# Interface variants of a minibinder against a haloacid dehalogenase

The target was a haloacid dehalogenase from Hyphomicrobiales.

Target sequence: MAEDTTKNMHSVWLMPMAEDARMLAAIVAELAQTFGTPRFQVHLTLVEDRPCEEEDLARQLVAVAAGIAPFAADVREIGTSDPFFRAFYARFERAGPVLELKRRAIASIAASQIESFMPHVSLAYGVQDGPRRQAAARQVEERLAGRAVRFDRIAVVRSAQSIPIEDWTVRATIPLG

Starting minibinder sequence: SEEAKKLLSDILHATYRPANLRINDLEARGPGPDADAELAVLRQIVRTVQSLWVIYNRLFLINPDDPEARQH

Here is the predicted structure of the unmutated complex.
Amino acid sequence: MAEDTTKNMHSVWLMPMAEDARMLAAIVAELAQTFGTPRFQVHLTLVEDRPCEEEDLARQLVAVAAGIAPFAADVREIGTSDPFFRAFYARFERAGPVLELKRRAIASIAASQIESFMPHVSLAYGVQDGPRRQAAARQVEERLAGRAVRFDRIAVVRSAQSIPIEDWTVRATIPLG
Amino acid sequence: SEEAKKLLSDILHATYRPANLRINDLEARGPGPDADAELAVLRQIVRTVQSLWVIYNRLFLINPDDPEARQH
Repeated sequence: MAEDTTKNMHSVWLMPMAEDARMLAAIVAELAQTFGTPRFQVHLTLVEDRPCEEEDLARQLVAVAAGIAPFAADVREIGTSDPFFRAFYARFERAGPVLELKRRAIASIAASQIESFMPHVSLAYGVQDGPRRQAAARQVEERLAGRAVRFDRIAVVRSAQSIPIEDWTVRATIPLG
Repeated sequence: SEEAKKLLSDILHATYRPANLRINDLEARGPGPDADAELAVLRQIVRTVQSLWVIYNRLFLINPDDPEARQH
């Protein structure tokens, strides 16, 4: 690249509580070993990567988090698709506190549209379509069926599709509550 | 064409997978000067392939009827 314009790229993540993050990270690690794919910190993206200053975004997120207690959401299915960053994920319902956090994020940050919001936690990136992916998705779905994931904070993260995954860095966190 | 799309996807996966598997293996073994040097090279390969993958997604895989495919 002739110019690196990714310095100010930040996203907003809803973060699983530590216990649930460890459980999901174990699945990420297993899939990374199976498919030769990268490891990454588990999260639910509330706001896609965009150019902004991290301090400004952190300030806006105080209002987003205010008055929403830590909560649990059920895994509804394991989804797969072809885009690199949407290859293999746990999907949640567009309902409850996750939807309210998204509405507030849109209002405060002028983020993407509520109609396009599909809440999910990625478990693998870049998994090639095929019978192996389908079988792994079924096996992970059996493990996670009926399982709730608890979320307790939102984060400003330096991350983008153009930033190497190993360089994604949490810059600030705001606890729910 | 669909044929070019598939070929490029296959090339990207074939390059990416061995590099990531080696990275995962070296990280599991822990730090050392030989491992650190090899990791630096492998991570550069993965960064390059990830950049190409982002371009590939923009050109071939983003469905205009599914705006969620543009988020990570």

All structures and changes in binding described here were computed, and none was checked by experiment.

## The binder's helices and C-terminal loop

Step 1, Arg17Met, was predicted to destabilize the complex with the target. In helix 1 of the binder, Arg17 had rested against target Phe35 and Gly36, whereas the methionine variant could not be placed reliably. Methionine keeps a long, flexible chain but lacks the guanidinium group, which suggested that arginine's charge or hydrogen-bonding capacity mattered here. The starting design remained the incumbent, the best design so far.

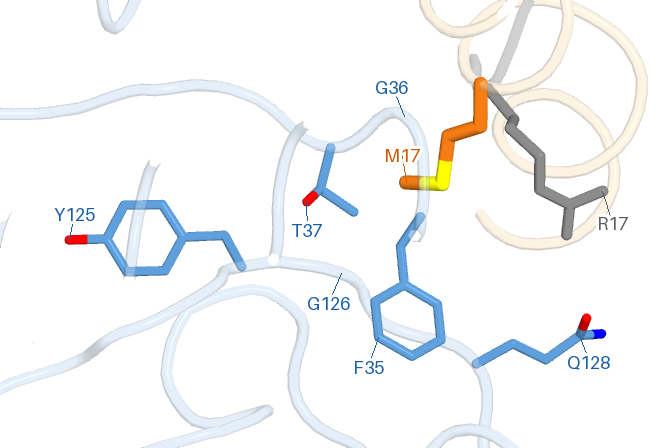
Arg17Met near target Phe35, Gly36 and Gln128, with the old side chain in gray, the new one in orange and target residues in blue. Throughout, dashed lines are the polar contacts of just the one model drawn; the description keeps to bonds found in a majority of the models.

Step 2 combined Glu68Tyr and Gln71Asn in the binder's C-terminal loop and was computed to be neutral for binding. Glu68 had hydrogen-bonded through its backbone to target Arg86 and lain against target Ser116 and Phe117. Tyrosine touched all three, reached target Met118 and hydrogen-bonded to the backbones of Ser116 and Met118. Binder Asn71 kept the glutamine's contact with target Glu48. The wider footprint brought no evident net benefit, and neither edit was kept.

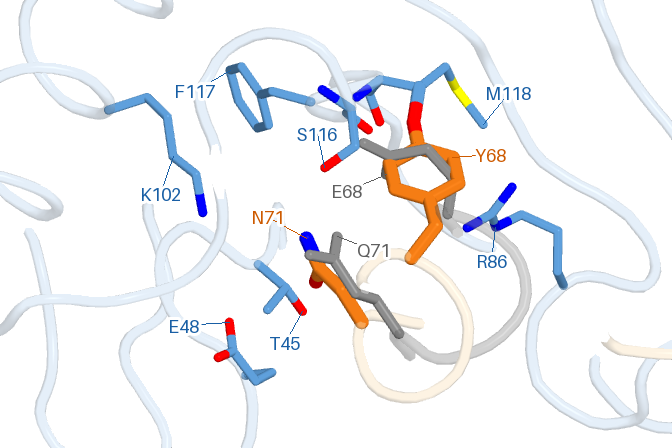
Glu68Tyr and Gln71Asn with target Glu48, Arg86, Ser116, Phe117 and Met118.

For Val54His, in step 3, the model expected binding to fall. Val54, in binder helix 2, had sat against target Gln161, and no dependable arrangement emerged with histidine. A larger, more polar ring may have fitted poorly in a space that suited a compact aliphatic group. Valine was retained.

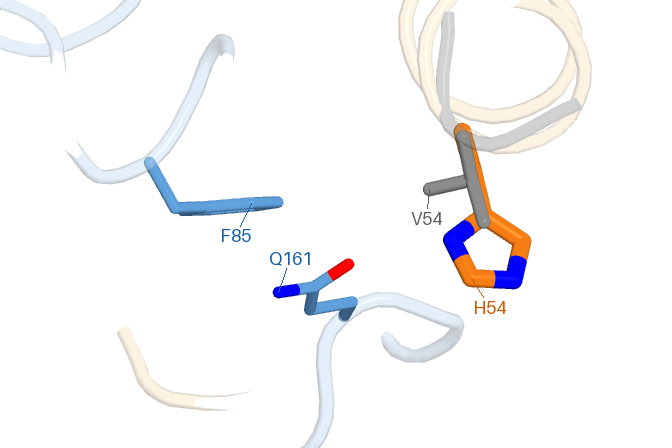
Val54His beside target Phe85 and Gln161.

In step 4, the Trp53Asp variant's predicted engagement with the target faded. Trp53 in binder helix 2 had packed against target Phe84, and the aspartate variant's placement was uncertain. A short carboxylate probably left that hydrophobic ring uncovered while bringing a charge close to it. The edit was discarded.

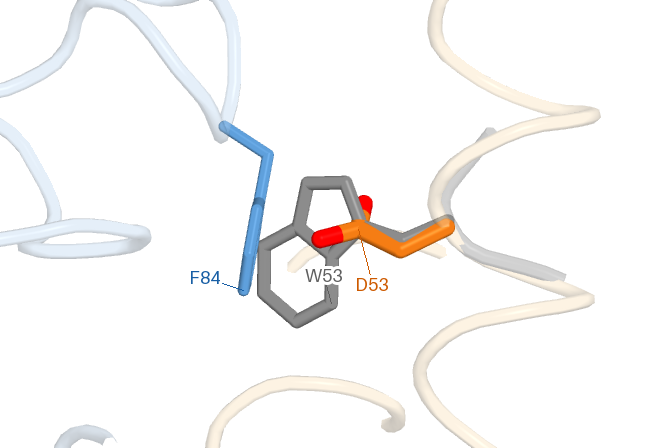
Trp53Asp beside target Phe84.

## Binder position 68 and the edge near target Glu166

Step 5, Glu68Ser, left the complex's computed stability essentially unchanged. Serine only grazed target Arg86 and Ser116, giving up the glutamate's contacts. Nearby, the backbone hydrogen bond to target Gln161 passed from binder Arg70 to Ala69, and Arg70 formed a salt bridge with target Glu48. Helix 1 lost some packing against target Gln33 and Gly36. These gains and losses may have balanced, and the incumbent stood.

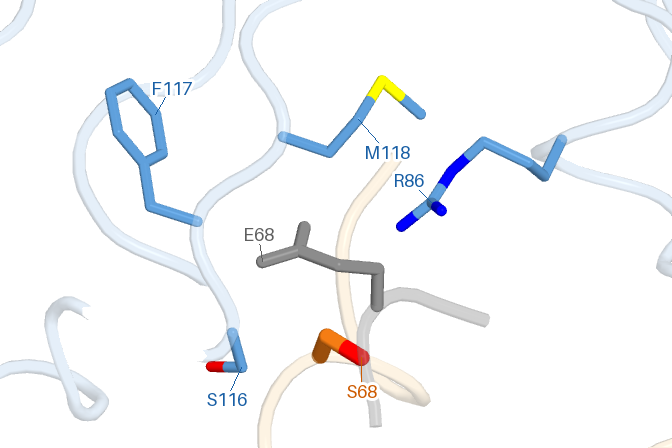
Glu68Ser with target Arg86, Ser116, Phe117 and Met118.

Step 6, Arg43Glu, was predicted to be unfavorable for binding. Arg43 in binder helix 2 had made only marginal contact with target Glu166, yet the variant had no well-defined binding mode. Electrostatic forces act beyond direct contact, so the charge reversal plausibly turned attraction into repulsion. Arginine was kept.

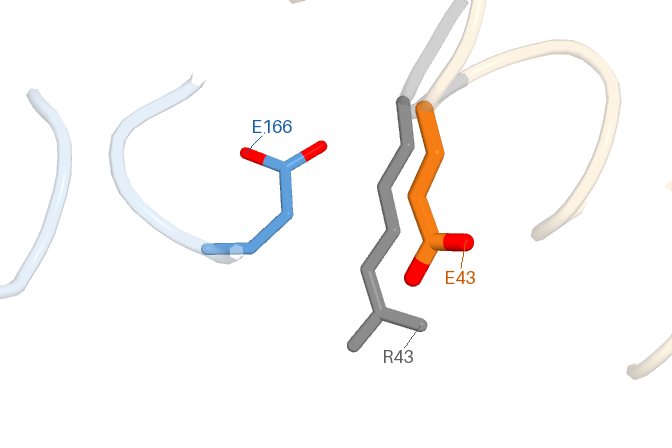
Arg43Glu near target Glu166.

For Glu68Arg, in step 7, the model expected binding to hold. The new arginine leaned on target Arg86, without the earlier backbone hydrogen bond or the contacts with target Ser116 and Phe117. Binder Arg47 gained packing against target Glu166, while binder Arg70 lost its hydrogen bond to target Gln161. Unlike position 43, this loop position appeared to tolerate either charge. The incumbent did not change.

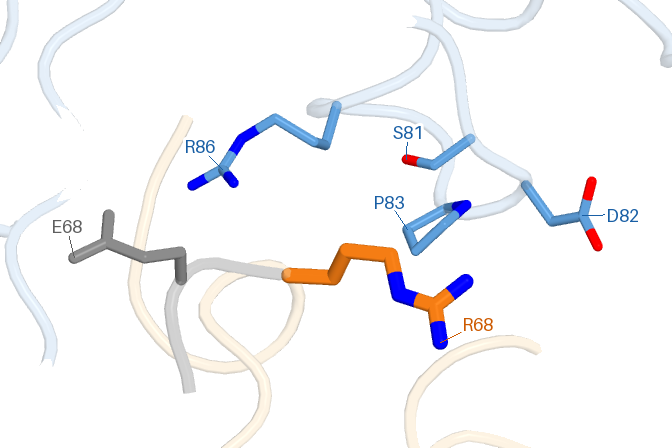
Glu68Arg near target Asp82, Pro83 and Arg86, with the old binder laid onto the new pose.

In step 8, the Glu68Asp variant's modelled engagement remained steady. Aspartate preserved the charge on a shorter side chain and scarcely reached target Arg86 and Ser116. This again suggested that the glutamate's contacts contributed little, and the edit was not carried forward.

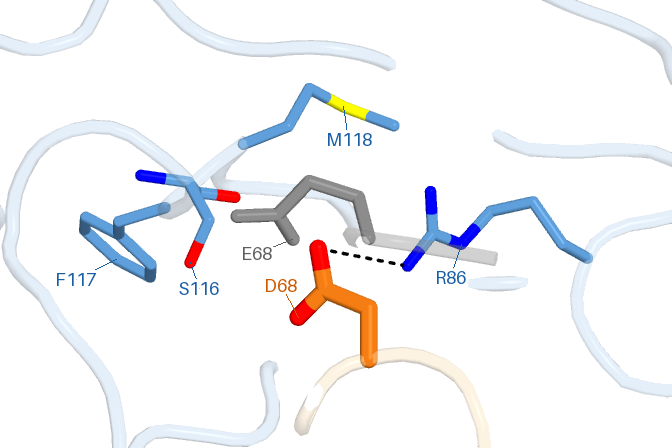
Glu68Asp with target Arg86, Ser116, Phe117 and Met118.

## The surface around target Phe84 and Gln161

Step 9, Trp53Phe, was predicted to stabilize the complex greatly. Both aromatic side chains packed against target Phe84, so the contacts alone did not explain the gain. The smaller phenyl ring may have let helix 2 settle more comfortably while preserving the hydrophobic contact that aspartate could not supply. This variant became the incumbent.

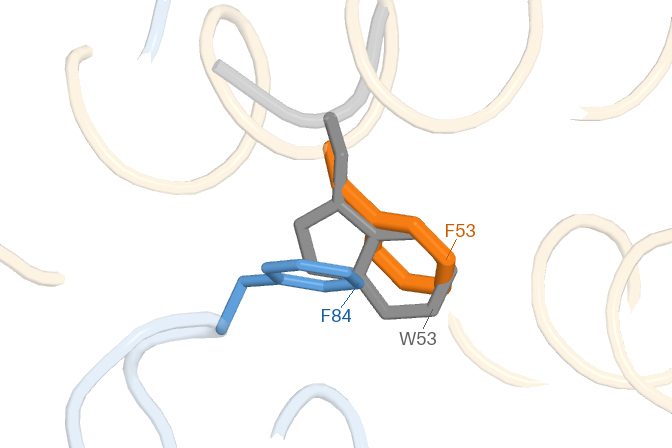
Trp53Phe beside target Phe84.

Step 10 paired Glu68Leu with Gln71Arg and was computed to be unfavorable for binding. In the new incumbent, binder Glu68 had formed a salt bridge with target Lys102 and touched target Ser116, although it lay near the like charge of target Glu48. Binder Gln71 had contacted target Thr45 and Glu48 and hydrogen-bonded through its backbone to target Gln161. After the edits the binder shifted, Leu68 merely brushed target Gln161, and Arg71 found no lasting partner. Binder Ile62 also lost target Pro83, and binder His72 lost target Phe85 and Trp168. The loop seemed to have loosened, though neither edit could be blamed alone, and both were dropped.

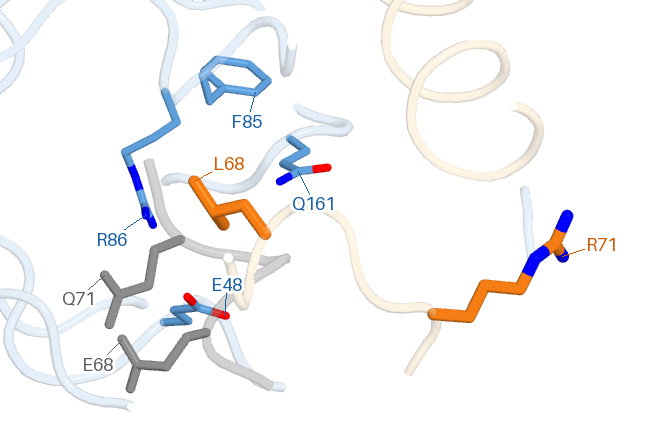
Glu68Leu and Gln71Arg near target Glu48, Phe85, Arg86 and Gln161, with the old binder laid onto the new pose.

For Gln50Met, in step 11, the model expected binding to fall sharply. Gln50 in binder helix 2 had nestled against target Phe84, Phe85 and Ile165 while hydrogen-bonding to the backbone of target Gln161. The methionine variant gave no trustworthy structure of the complex. Methionine is similar in size but has no side-chain amide, so the hydrogen bond was probably important despite the hydrophobic surroundings. Glutamine stayed.

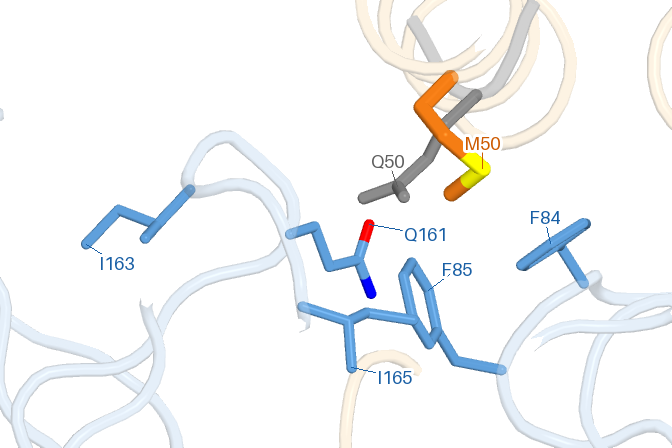
Gln50Met among target Phe84, Phe85, Gln161, Ile163 and Ile165.

In step 12, the Tyr16Phe variant's predicted engagement intensified. Either ring, projecting from binder helix 1, lay against target Pro38 and Phe84, and elsewhere binder Gln71 lost contact with target Thr45. The contacts offered no clear explanation, although removing the hydroxyl may have lowered the cost of burying the ring on a nonpolar surface. Tyr16Phe joined Trp53Phe in the incumbent.

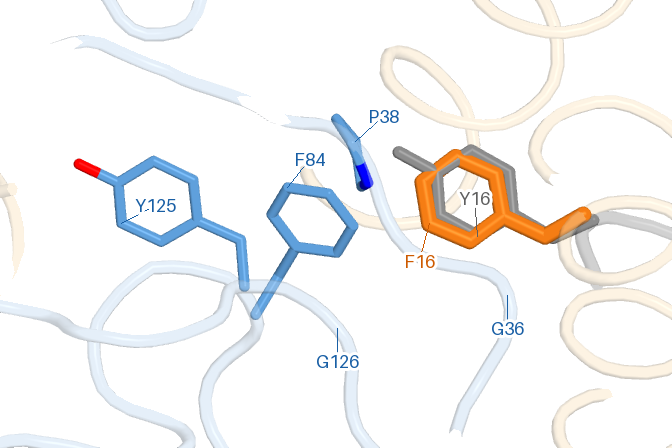
Tyr16Phe with target Pro38, Phe84 and Tyr125.

## The binder loop and the margins near target Pro83 and Ala32

Step 13, Glu68Leu alone, left the complex's predicted stability about the same. The binder shifted, and a contact with target Ser116 replaced the backbone hydrogen bond to target Arg86. This hinted that the loss in step 10 arose from Gln71Arg or from the pairing, although the two backgrounds differed at binder position 16. Glutamate was retained.

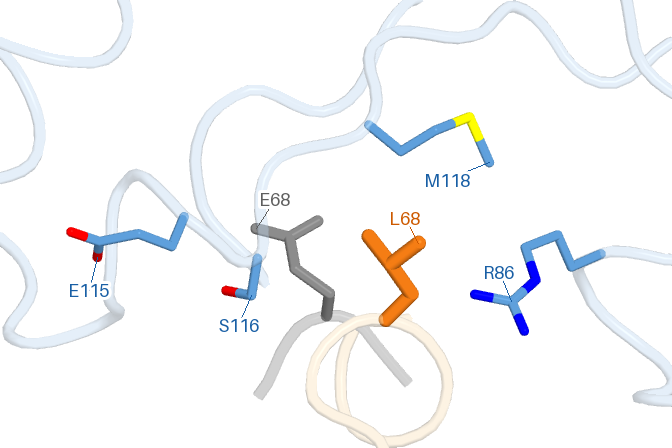
Glu68Leu near target Arg86, Glu115, Ser116 and Met118, with the old binder laid onto the new pose.

Step 14, Asn57Asp, was computed to be favorable for binding. Asn57 in binder helix 2 had rested on target Pro83. Aspartate kept that contact and added a hydrogen bond to the backbone of target Phe84. A carboxylate is a strong acceptor for a backbone NH, which may account for the gain. In the binder loop, Pro67 and Gln71 gained contacts with target Glu48 and Thr45, respectively, and Arg70 hydrogen-bonded through its backbone to target Gln161. Binder Arg17 lost contact with target Gly36. The edit was carried forward.

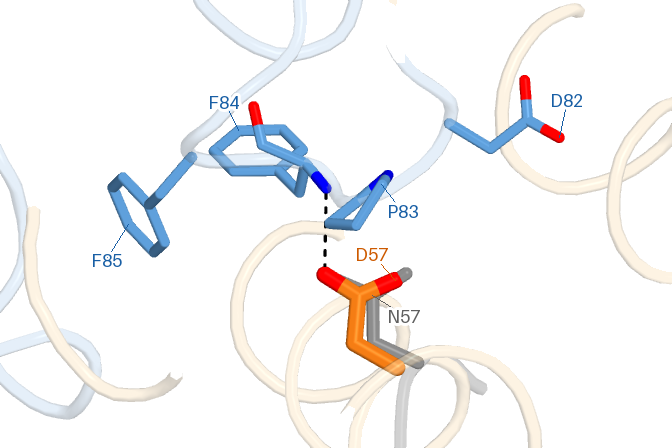
Asn57Asp beside target Asp82, Pro83, Phe84 and Phe85.

For Asn24Leu together with Gln71Ala, in step 15, the model expected binding to rise. Asn24 in binder helix 1 had only skimmed the target, whereas leucine packed against target Ala32, Gln33 and Arg39, presumably using their nonpolar portions. Binder Ala71 kept the contact with target Thr45 but gave up those with target Glu48 and Gln161, and binder Gln50 gained packing against target Phe84. Better packing by leucine was a plausible cause, but the edits were not tested separately. Both entered the incumbent.

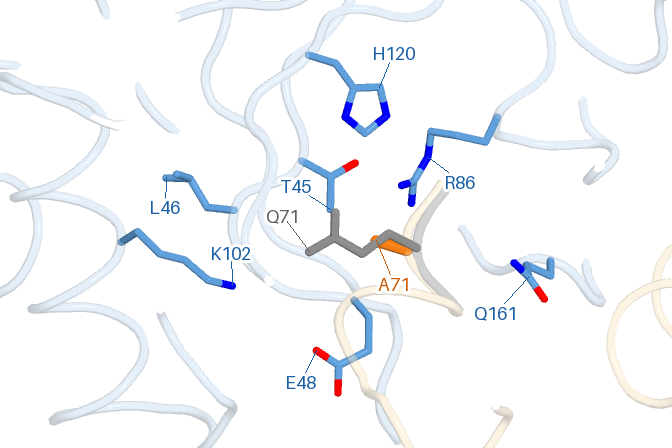
Gln71Ala with target Thr45, Glu48 and Gln161.

## The whole interface

The best design carried Tyr16Phe, Asn24Leu, Trp53Phe, Asn57Asp and Gln71Ala, and was predicted to bind far better than the starting design, with a confidently modelled interface.

Final sequence: SEEAKKLLSDILHATFRPANLRILDLEARGPGPDADAELAVLRQIVRTVQSLFVIYDRLFLINPDDPEARAH

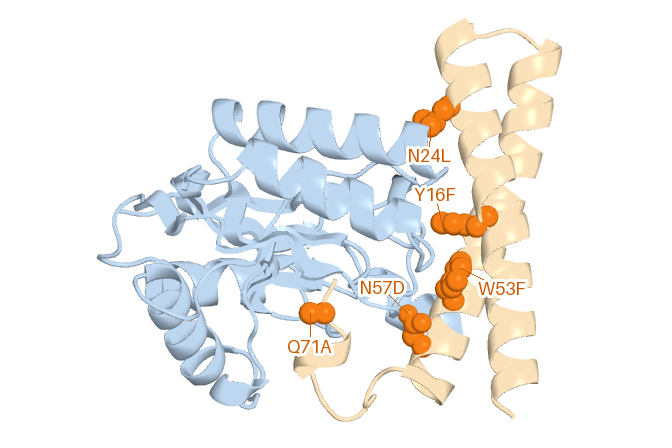
The final complex, with the target in pale blue, the binder in pale orange and side chains that differ from the start as orange spheres.

The predictions favored a binder organized around target Phe84, with phenylalanine at binder positions 16 and 53 covering the ring and aspartate at 57 accepting a hydrogen bond from its backbone. They also favored glutamine at 50, whose amide reached the backbones of target Gln161 and Ile163, compact valine at 54, and arginine at 17 and 43. Leucine at 24 and alanine at 71 were favored as a pair. Binder Asn20, Arg47 and His72 made polar and packing contacts but were never varied, and position 68 accepted diverse side chains without benefit.

The predictions disfavored methionine at 17 and especially at 50, aspartate at 53, histidine at 54, an acidic residue at 43 near target Glu166, and the combination of leucine at 68 with arginine at 71.